Questions on a binder for the Nocardiopsaceae spore-associated protein

A tryptophan is the landmark of this site. Its wide aromatic ring sits among the strands of a spore-associated protein from Nocardiopsaceae, with acidic residues nearby, and a 77-residue minibinder is laid against it. The structures are models, and every gain, loss or tie below is likewise a computed estimate rather than a measurement. Whether any of these designs really binds is unknown.

Target sequence: MVTAGLVLSANTAAYGDEAQAVQVCNSESSGETNYEWLESLTIPDGLGTVHLLWDDTTGTNCAMTFGSVSGRTYMDVGLQHTGGDNAVWDHGDFTQYAGPVYLEANFVCVDYTGAVGDRSAIDENRRCGGNPGLE

Starting binder sequence: MTKEEALKKLKEIEEFLEKNKDKLPKAILYGTAMDMLEDLADNYGESDPEVMKEYDKLEKKLDELNKEIFEEYRKLQ

In silico complex, binder last:
Amino acid sequence: MVTAGLVLSANTAAYGDEAQAVQVCNSESSGETNYEWLESLTIPDGLGTVHLLWDDTTGTNCAMTFGSVSGRTYMDVGLQHTGGDNAVWDHGDFTQYAGPVYLEANFVCVDYTGAVGDRSAIDENRRCGGNPGLE
Amino acid sequence: MTKEEALKKLKEIEEFLEKNKDKLPKAILYGTAMDMLEDLADNYGESDPEVMKEYDKLEKKLDELNKEIFEEYRKLQ
Repeated sequence: MVTAGLVLSANTAAYGDEAQAVQVCNSESSGETNYEWLESLTIPDGLGTVHLLWDDTTGTNCAMTFGSVSGRTYMDVGLQHTGGDNAVWDHGDFTQYAGPVYLEANFVCVDYTGAVGDRSAIDENRRCGGNPGLE
Repeated sequence: MTKEEALKKLKEIEEFLEKNKDKLPKAILYGTAMDMLEDLADNYGESDPEVMKEYDKLEKKLDELNKEIFEEYRKLQ
């Protein structure tokens, strides 16, 4: 039995947003980077997902919010050092995503958040270790 | 841009925040004002004391607004 459907691997929905976040964070960054996906937050009501990524070369976090909506919808993504001192944001009426936003966070915890429509997701005090290669 | 133009833009940002503080979502207020402030910083490359004083005052207002947004989003999730 030929399994041509399996060979086509047409079902890309399982890794679309994470892979796209990796691609966008790397392609829009200045210089050569290797952002890798770390974690995500689910925005309630199936409205979207916030992704956090890390580039070990620059000691920088990238964050993006992806909407799971039809049509242009308000989206934002925010990323800061824990304590609120160095926040970066992107916001707008988008069809796919907000971001990327970038924040250097070597040995500094971060908080990140995002919204789609009138719902949000947030987590705080994350990834405090930073890049140990810069000792 | 000139010092006079920079001070005028800083005042416009402050007025935007005051005019809209109860009319627009806080995240939109923050993002719009930060875009305007970053545009000013890109086009005014001097360190005039009066401009820096007003710039720092706005940054502090925006820091407080950012804290309010995070507080709000903790409640909305």

The landmark is target W89. In the starting model, binder residues Y30, I69, F70 and Y73 pack against it, and N66 hydrogen-bonds to it. Helix 3 of the binder supplies most of the interface, with helix 2 alongside. F70 also covers target Q80, D111, T113 and I122, while Y73 reaches D76 and S120, and R74 forms a salt bridge with E124. Each mutant below is compared with the baseline, the best design so far.

What happens if the phenylalanine in the middle of helix 3 becomes a larger aromatic, F70W? Predicted affinity is about unchanged, so the starting design remains the baseline. F70 already packs on target Q80, W89, D111, T113 and I122. W70 keeps all of these, adds G78, L79 and Y112, and hydrogen-bonds to Q80. The extra contacts bring no predicted benefit, perhaps because the smaller ring already covers the key surface.

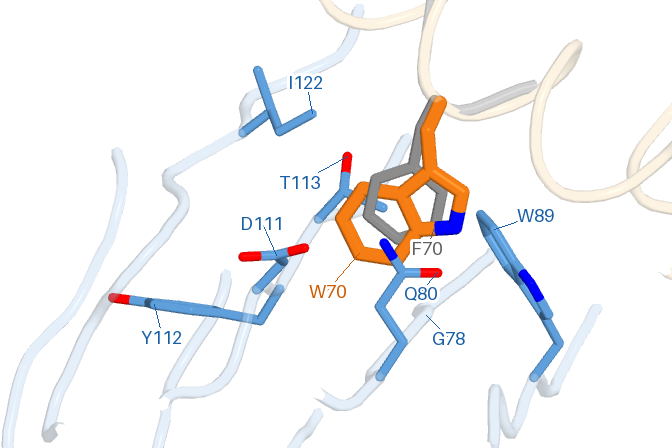
Close-up of F70W, with the old side chain in gray, the new one in orange and target residues G78, Q80, W89, D111, Y112, T113 and I122 in blue. Throughout, dashed lines are the polar contacts of just the one model drawn; the description keeps to bonds found in a majority of the models.

One turn further along helix 3, what does Y73N do? It is predicted to bind far worse, and the baseline stays. Y73 hydrogen-bonds to target D76 and packs on D76, W89, T113, A115 and S120, while its backbone hydrogen-bonds to S120. The model finds no reliable placement for N73, so its contacts can't be read. A likely factor is that asparagine is smaller and has no aromatic ring to cover this surface.

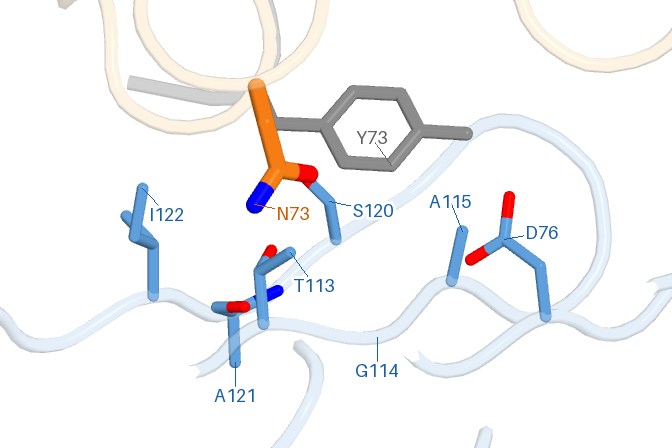
Close-up of Y73N, laid onto the earlier design's pose, with target residues D76, T113, G114, A115, S120, A121 and I122.

On helix 2, G31 lies near target H91 with hardly any contact. Would a big aromatic help there, as in G31Y? This mutant is a poorer predicted binder and is set aside. Y31 does pack on H91, but binder I28 loses its packing on target Y74. The bulk of the new ring may disturb the neighboring fit, costing more than it adds.

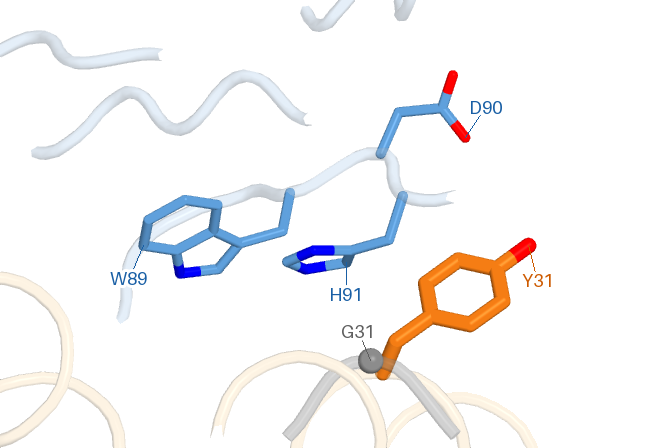
Close-up of G31Y, with target residues W89, D90 and H91.

N66, on helix 3, hydrogen-bonds to both target Q80 and W89. What does the shorter N66S do? It is predicted to bind better, and it becomes the new baseline. S66 keeps the hydrogen bond to W89 and gives up the one to Q80. The contact list alone doesn't explain the gain; one possibility is that a small polar side chain simply fits this spot more easily.

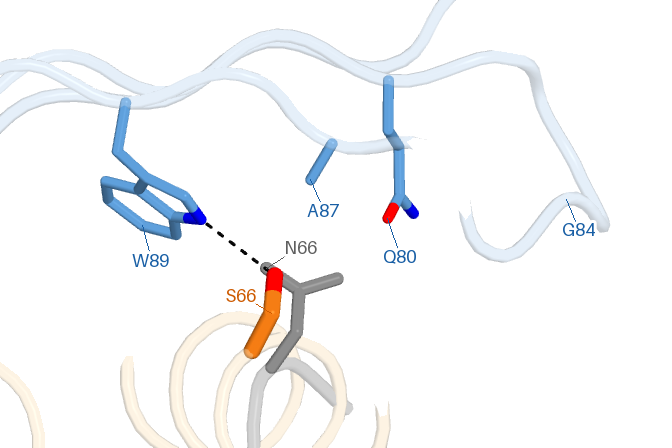
Close-up of N66S, with target residues Q80, G84, A87 and W89.

Can helix 3 carry two tryptophans at once, as F70W/Y73W? Here there is a large predicted loss, and the baseline with S66 stands. Neither new side chain has a dependable modelled position. Two bulky rings may be too much for the space that F70 and Y73 share, but the pair can't show how much each substitution contributes.

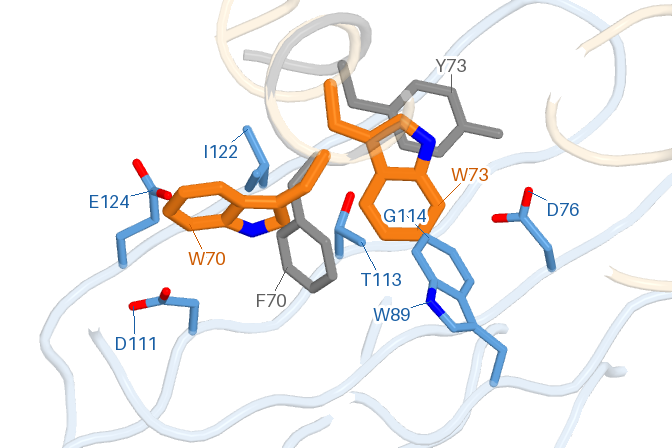
Close-up of Y73W and F70W, laid onto the earlier design's pose, with target residues D76, W89, D111, T113, G114, I122 and E124.

Now that position 66 is serine, does F70W alone fare any differently? It is expected to reduce affinity this time, and it isn't kept. W70 again gains packing on target G78, L79 and Y112 and a hydrogen bond to Q80. Elsewhere, though, the backbone of binder G31 loses its hydrogen bond to H91. The larger ring may shift the fit slightly, so that local gains are paid for at a distance.

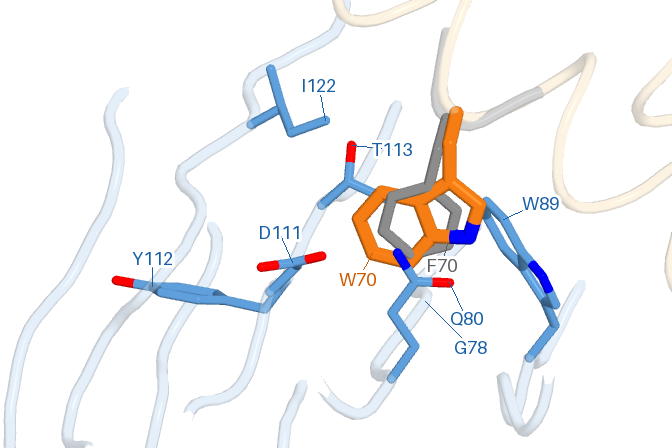
Close-up of F70W in the design with S66, with target residues G78, Q80, W89, D111, Y112, T113 and I122.

What if the tyrosine at 73 becomes a long, positively charged residue, together with a change in a loop, as G45A/Y73R? Predicted affinity increases greatly, and this mutant becomes the baseline. Position 45 has no steady target contact before or after. Y73 offered D76 a hydrogen bond and a ring; R73 forms a salt bridge with it, hydrogen-bonds to T113, and packs on T113, S120 and I122. Opposite charges meeting at D76 are a plausible reason, but because the two substitutions came together, A45 may share the credit.

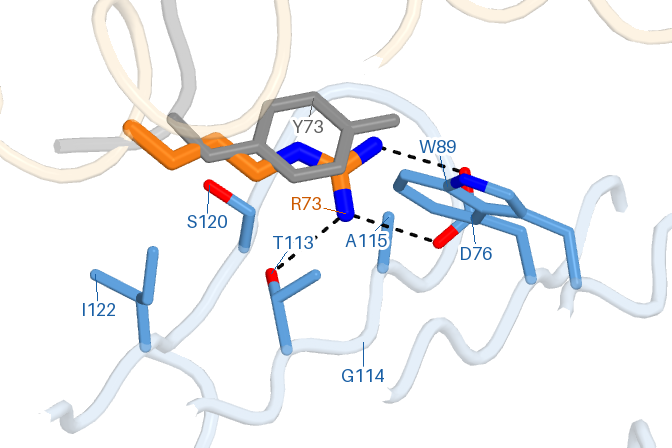
Close-up of Y73R, with target residues D76, W89, T113, G114, A115, S120 and I122.

Could another positive charge help, this time at 66, in S47T/S66K? The prediction is close to a tie, so the baseline is unchanged. Position 47 makes no steady target contact. K66 trades the hydrogen bond to W89 for one to Q80 and one to the backbone of G84, and packs on Q80 and N86. Binder Y30 gains contacts with N86 and A87, but G31 and D35 lose hydrogen bonds to H91 and K67 loses its packing on D85. Gains and losses seem to offset each other.

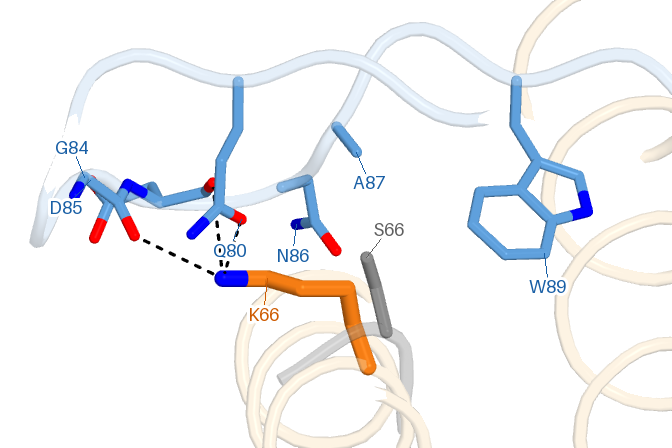
Close-up of S66K, with target residues Q80, G84, D85, N86, A87 and W89.

What becomes of the baseline under F70L/R73Q, which removes a ring and a charge together? It is predicted to bind far worse and is dropped. F70 now packs on L79, Q80, W89, D111, Y112, T113 and I122 of the target, and R73 holds D76. Neither replacement settles into a trustworthy position. Leucine has no aromatic ring and glutamine no charge, and either lack could be to blame.

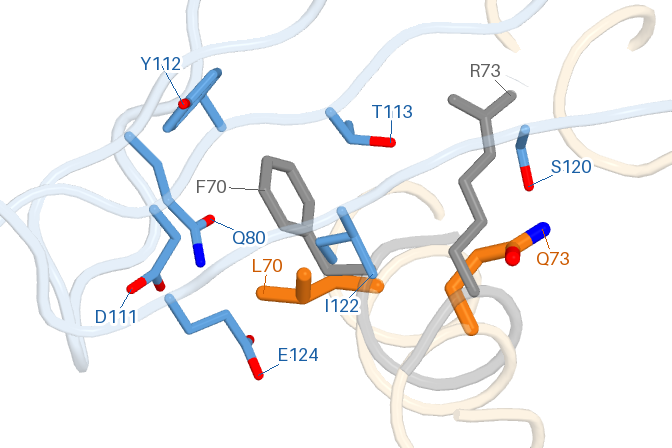
Close-up of F70L and R73Q, laid onto the earlier design's pose, with target residues Q80, D111, Y112, T113, S120, I122 and E124.

Would a plain aromatic do at 73, in R73F? No: predicted affinity decreases sharply, and R73 stays. F73 packs widely, on target D76, W89, T113, G114, A115 and S120, and its backbone hydrogen-bonds to S120. What it can't do is pair with the negative charge of D76, which probably matters more here than the added packing.

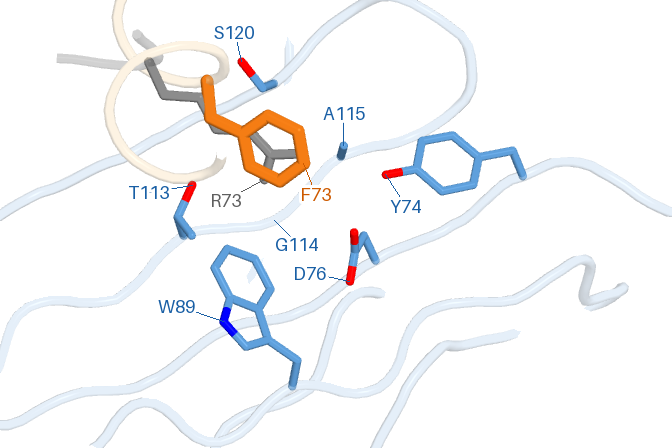
Close-up of R73F, with target residues Y74, D76, W89, T113, G114, A115 and S120.

Does a smaller, more polar ring serve at 70, as in F70H? This mutant is a poorer predicted binder, and F70 is retained. H70 hydrogen-bonds to target Q80 and still packs on Q80, D111, Y112, T113 and I122, but it no longer packs on L79 or W89. Losing nonpolar cover over W89 is a reasonable explanation, even though binder D63, S66 and K67 pick up new polar contacts.

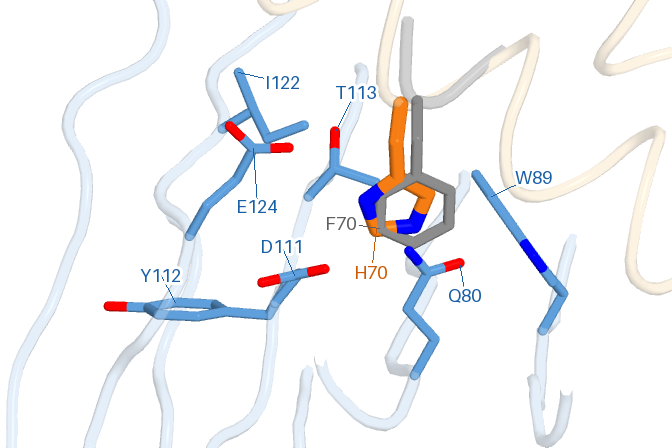
Close-up of F70H, with target residues Q80, W89, D111, Y112, T113, I122 and E124.

On helix 2, Y30 packs on target W89. What if it shrinks, as Y30T? A predicted loss follows, and the tyrosine remains. T30 has no steady target contact. Binder M34 moves onto W89, but apparently doesn't make up for the missing aromatic ring.

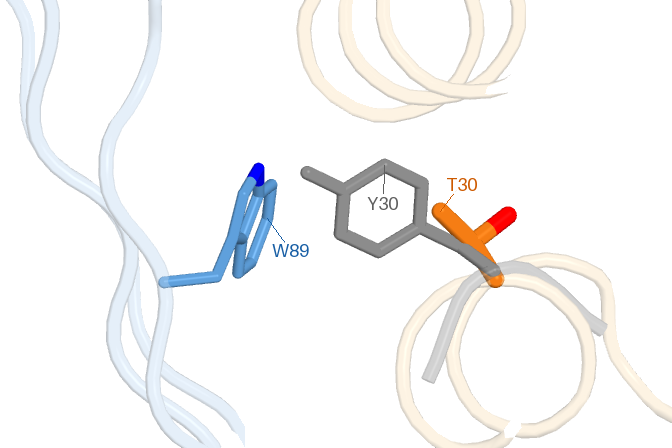
Close-up of Y30T, with target residue W89.

K67R/F70Q keeps the charge at 67 but makes 70 polar; how does it fare? It is expected to reduce affinity severely, so the baseline holds. K67 had packed on target D85 and F70 on W89 and its neighbors, whereas neither new side chain is placed with confidence. Putting a polar group where a nonpolar ring sat is the likelier problem, though the pair doesn't prove it.

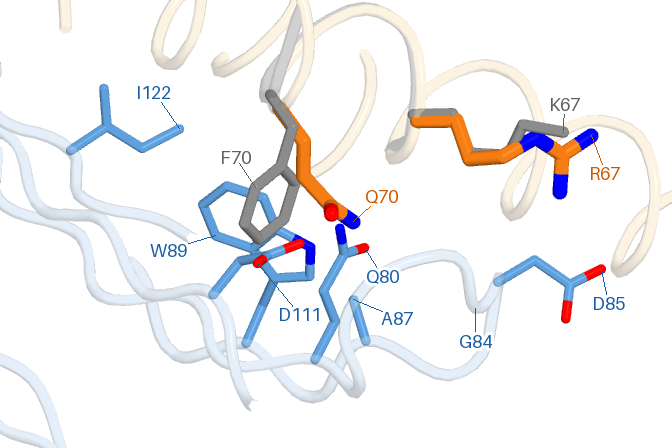
Close-up of F70Q and K67R, laid onto the earlier design's pose, with target residues Q80, G84, D85, A87, W89, D111 and I122.

And G31N/F70V, which puts a small nonpolar residue at 70? The predicted loss is again large, and the mutant is discarded. V70 reaches only target I122, a fraction of what F70 covers. N31 packs on H91, but the backbone hydrogen bond from G31 is gone, as is the one from D35. The shrunken side chain at 70 probably does much of the harm, with an unknown share from N31.

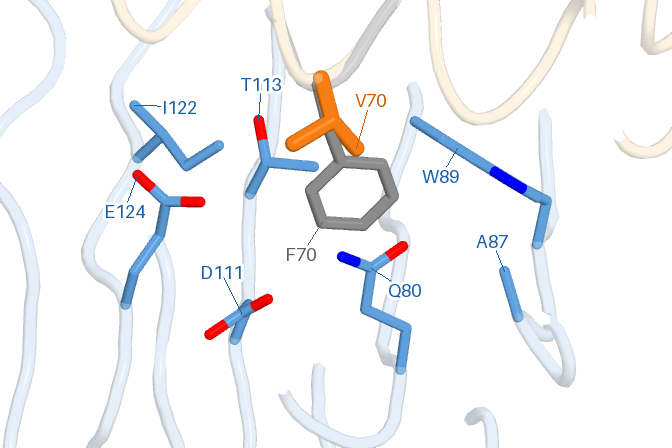
Close-up of F70V, with target residues Q80, A87, W89, D111, T113, I122 and E124.

What does one extra carbon do at the edge of helix 3, in D63E? Predicted affinity barely moves, and D63 is kept. D63 hardly meets target D85, and E63 brings its own negative charge close to that residue. Like charges repel, yet at this margin the effect seems too small to register.

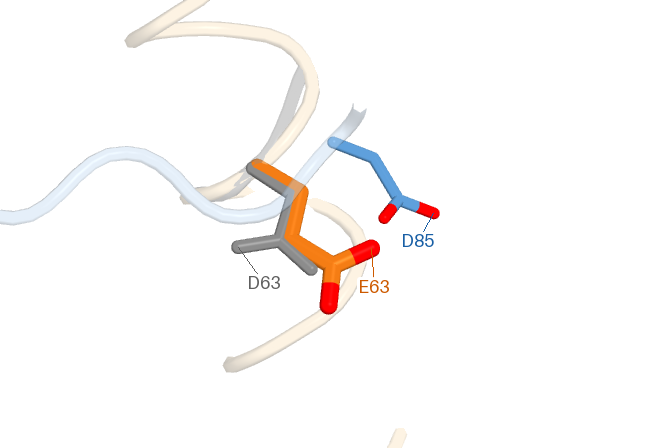
Close-up of D63E, with target residue D85.

R74 forms a salt bridge with target E124. Is it needed, judging by R74N? The mutant is predicted to bind about as well as the baseline, which is left alone. N74 scarcely meets I122 and E124, and binder R73 loses its packing on T113. The salt bridge at E124 therefore appears to add little to the prediction.

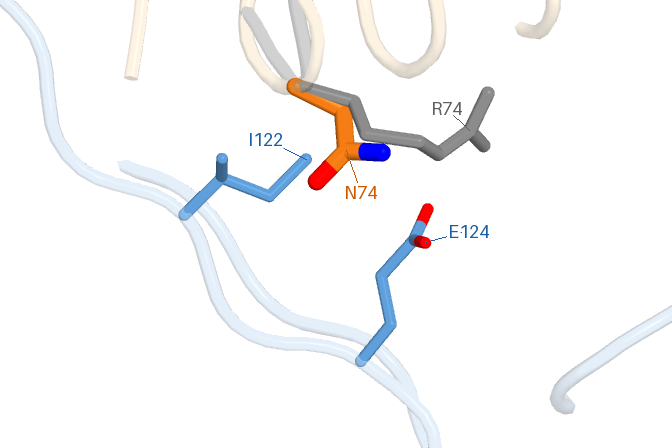
Close-up of R74N, with target residues I122 and E124.

Can a long, flexible nonpolar side chain replace the ring at 70, as F70M? It comes out roughly level, so F70 stays. M70 keeps its packing on target Q80, W89, T113 and I122 while giving up L79, D111 and Y112. Its length and nonpolar character may preserve enough of the cover over W89.

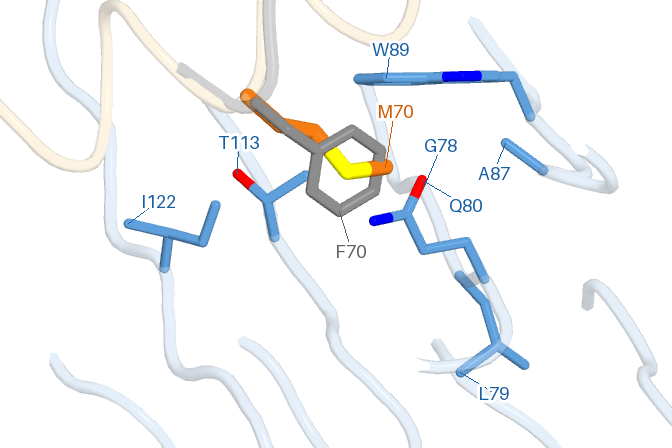
Close-up of F70M, with target residues G78, L79, Q80, A87, W89, T113 and I122.

What if both positions are cut back, as F70L/R73A? The mutant is predicted to bind far worse, and the baseline is not replaced. Neither L70 nor A73 has a dependable modelled position. Alanine can't form the salt bridge to target D76, and leucine lacks the ring, but the two effects can't be separated here.

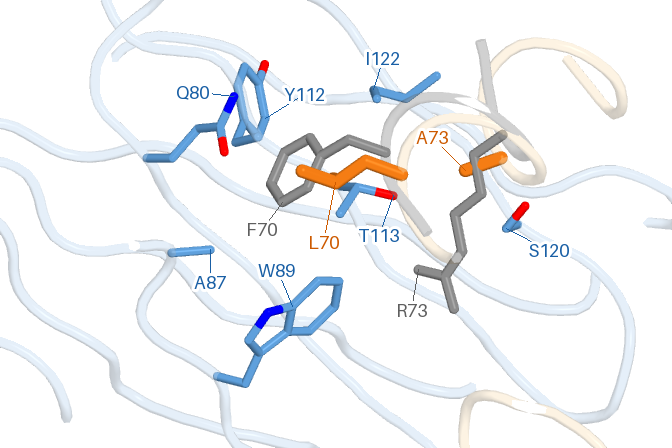
Close-up of F70L and R73A, laid onto the earlier design's pose, with target residues Q80, A87, W89, Y112, T113, S120 and I122.

The best design is therefore the one carrying G45A, N66S and Y73R, which is predicted to bind far better than the starting design.

Final binder sequence: MTKEEALKKLKEIEEFLEKNKDKLPKAILYGTAMDMLEDLADNYAESDPEVMKEYDKLEKKLDELSKEIFEERRKLQ

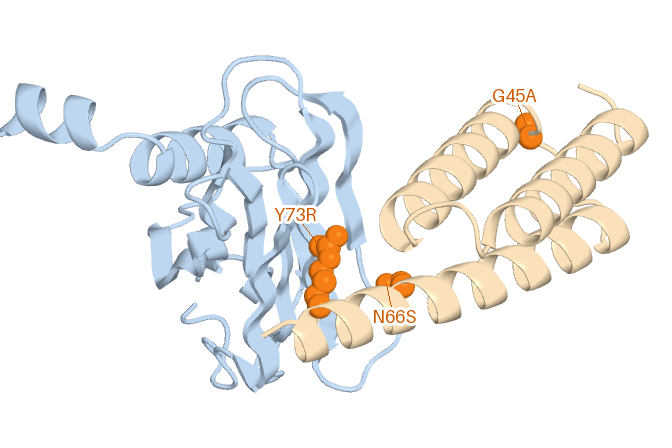
The whole final complex, with the target in pale blue, the binder in pale orange and the side chains that differ from the start as orange spheres.

What, then, does this target want from a binder? The predictions favor nonpolar cover over W89 and a positive charge facing D76. At binder position 70, phenylalanine serves well and methionine about equally; tryptophan gains nothing and histidine is worse. Leucine, valine and glutamine appear only in pairs that do far worse, so they look risky rather than proven harmful. At 73, arginine is favored: phenylalanine in its place is far worse despite broad packing, although arginine's own arrival came together with G45A. At 66, a small polar serine beats asparagine, and lysine, tested alongside S47T, roughly ties.

On helix 2, the predictions favor an aromatic at 30 against W89 and glycine at 31, where tyrosine's bulk costs affinity. Positions 63 and 74 tolerate the changes tried, so they matter less. What to avoid is shrinking the side chain at 30, leaving D76 without a charged partner, or counting contacts as if each new one must help: several mutants here gain contacts and still fail to improve.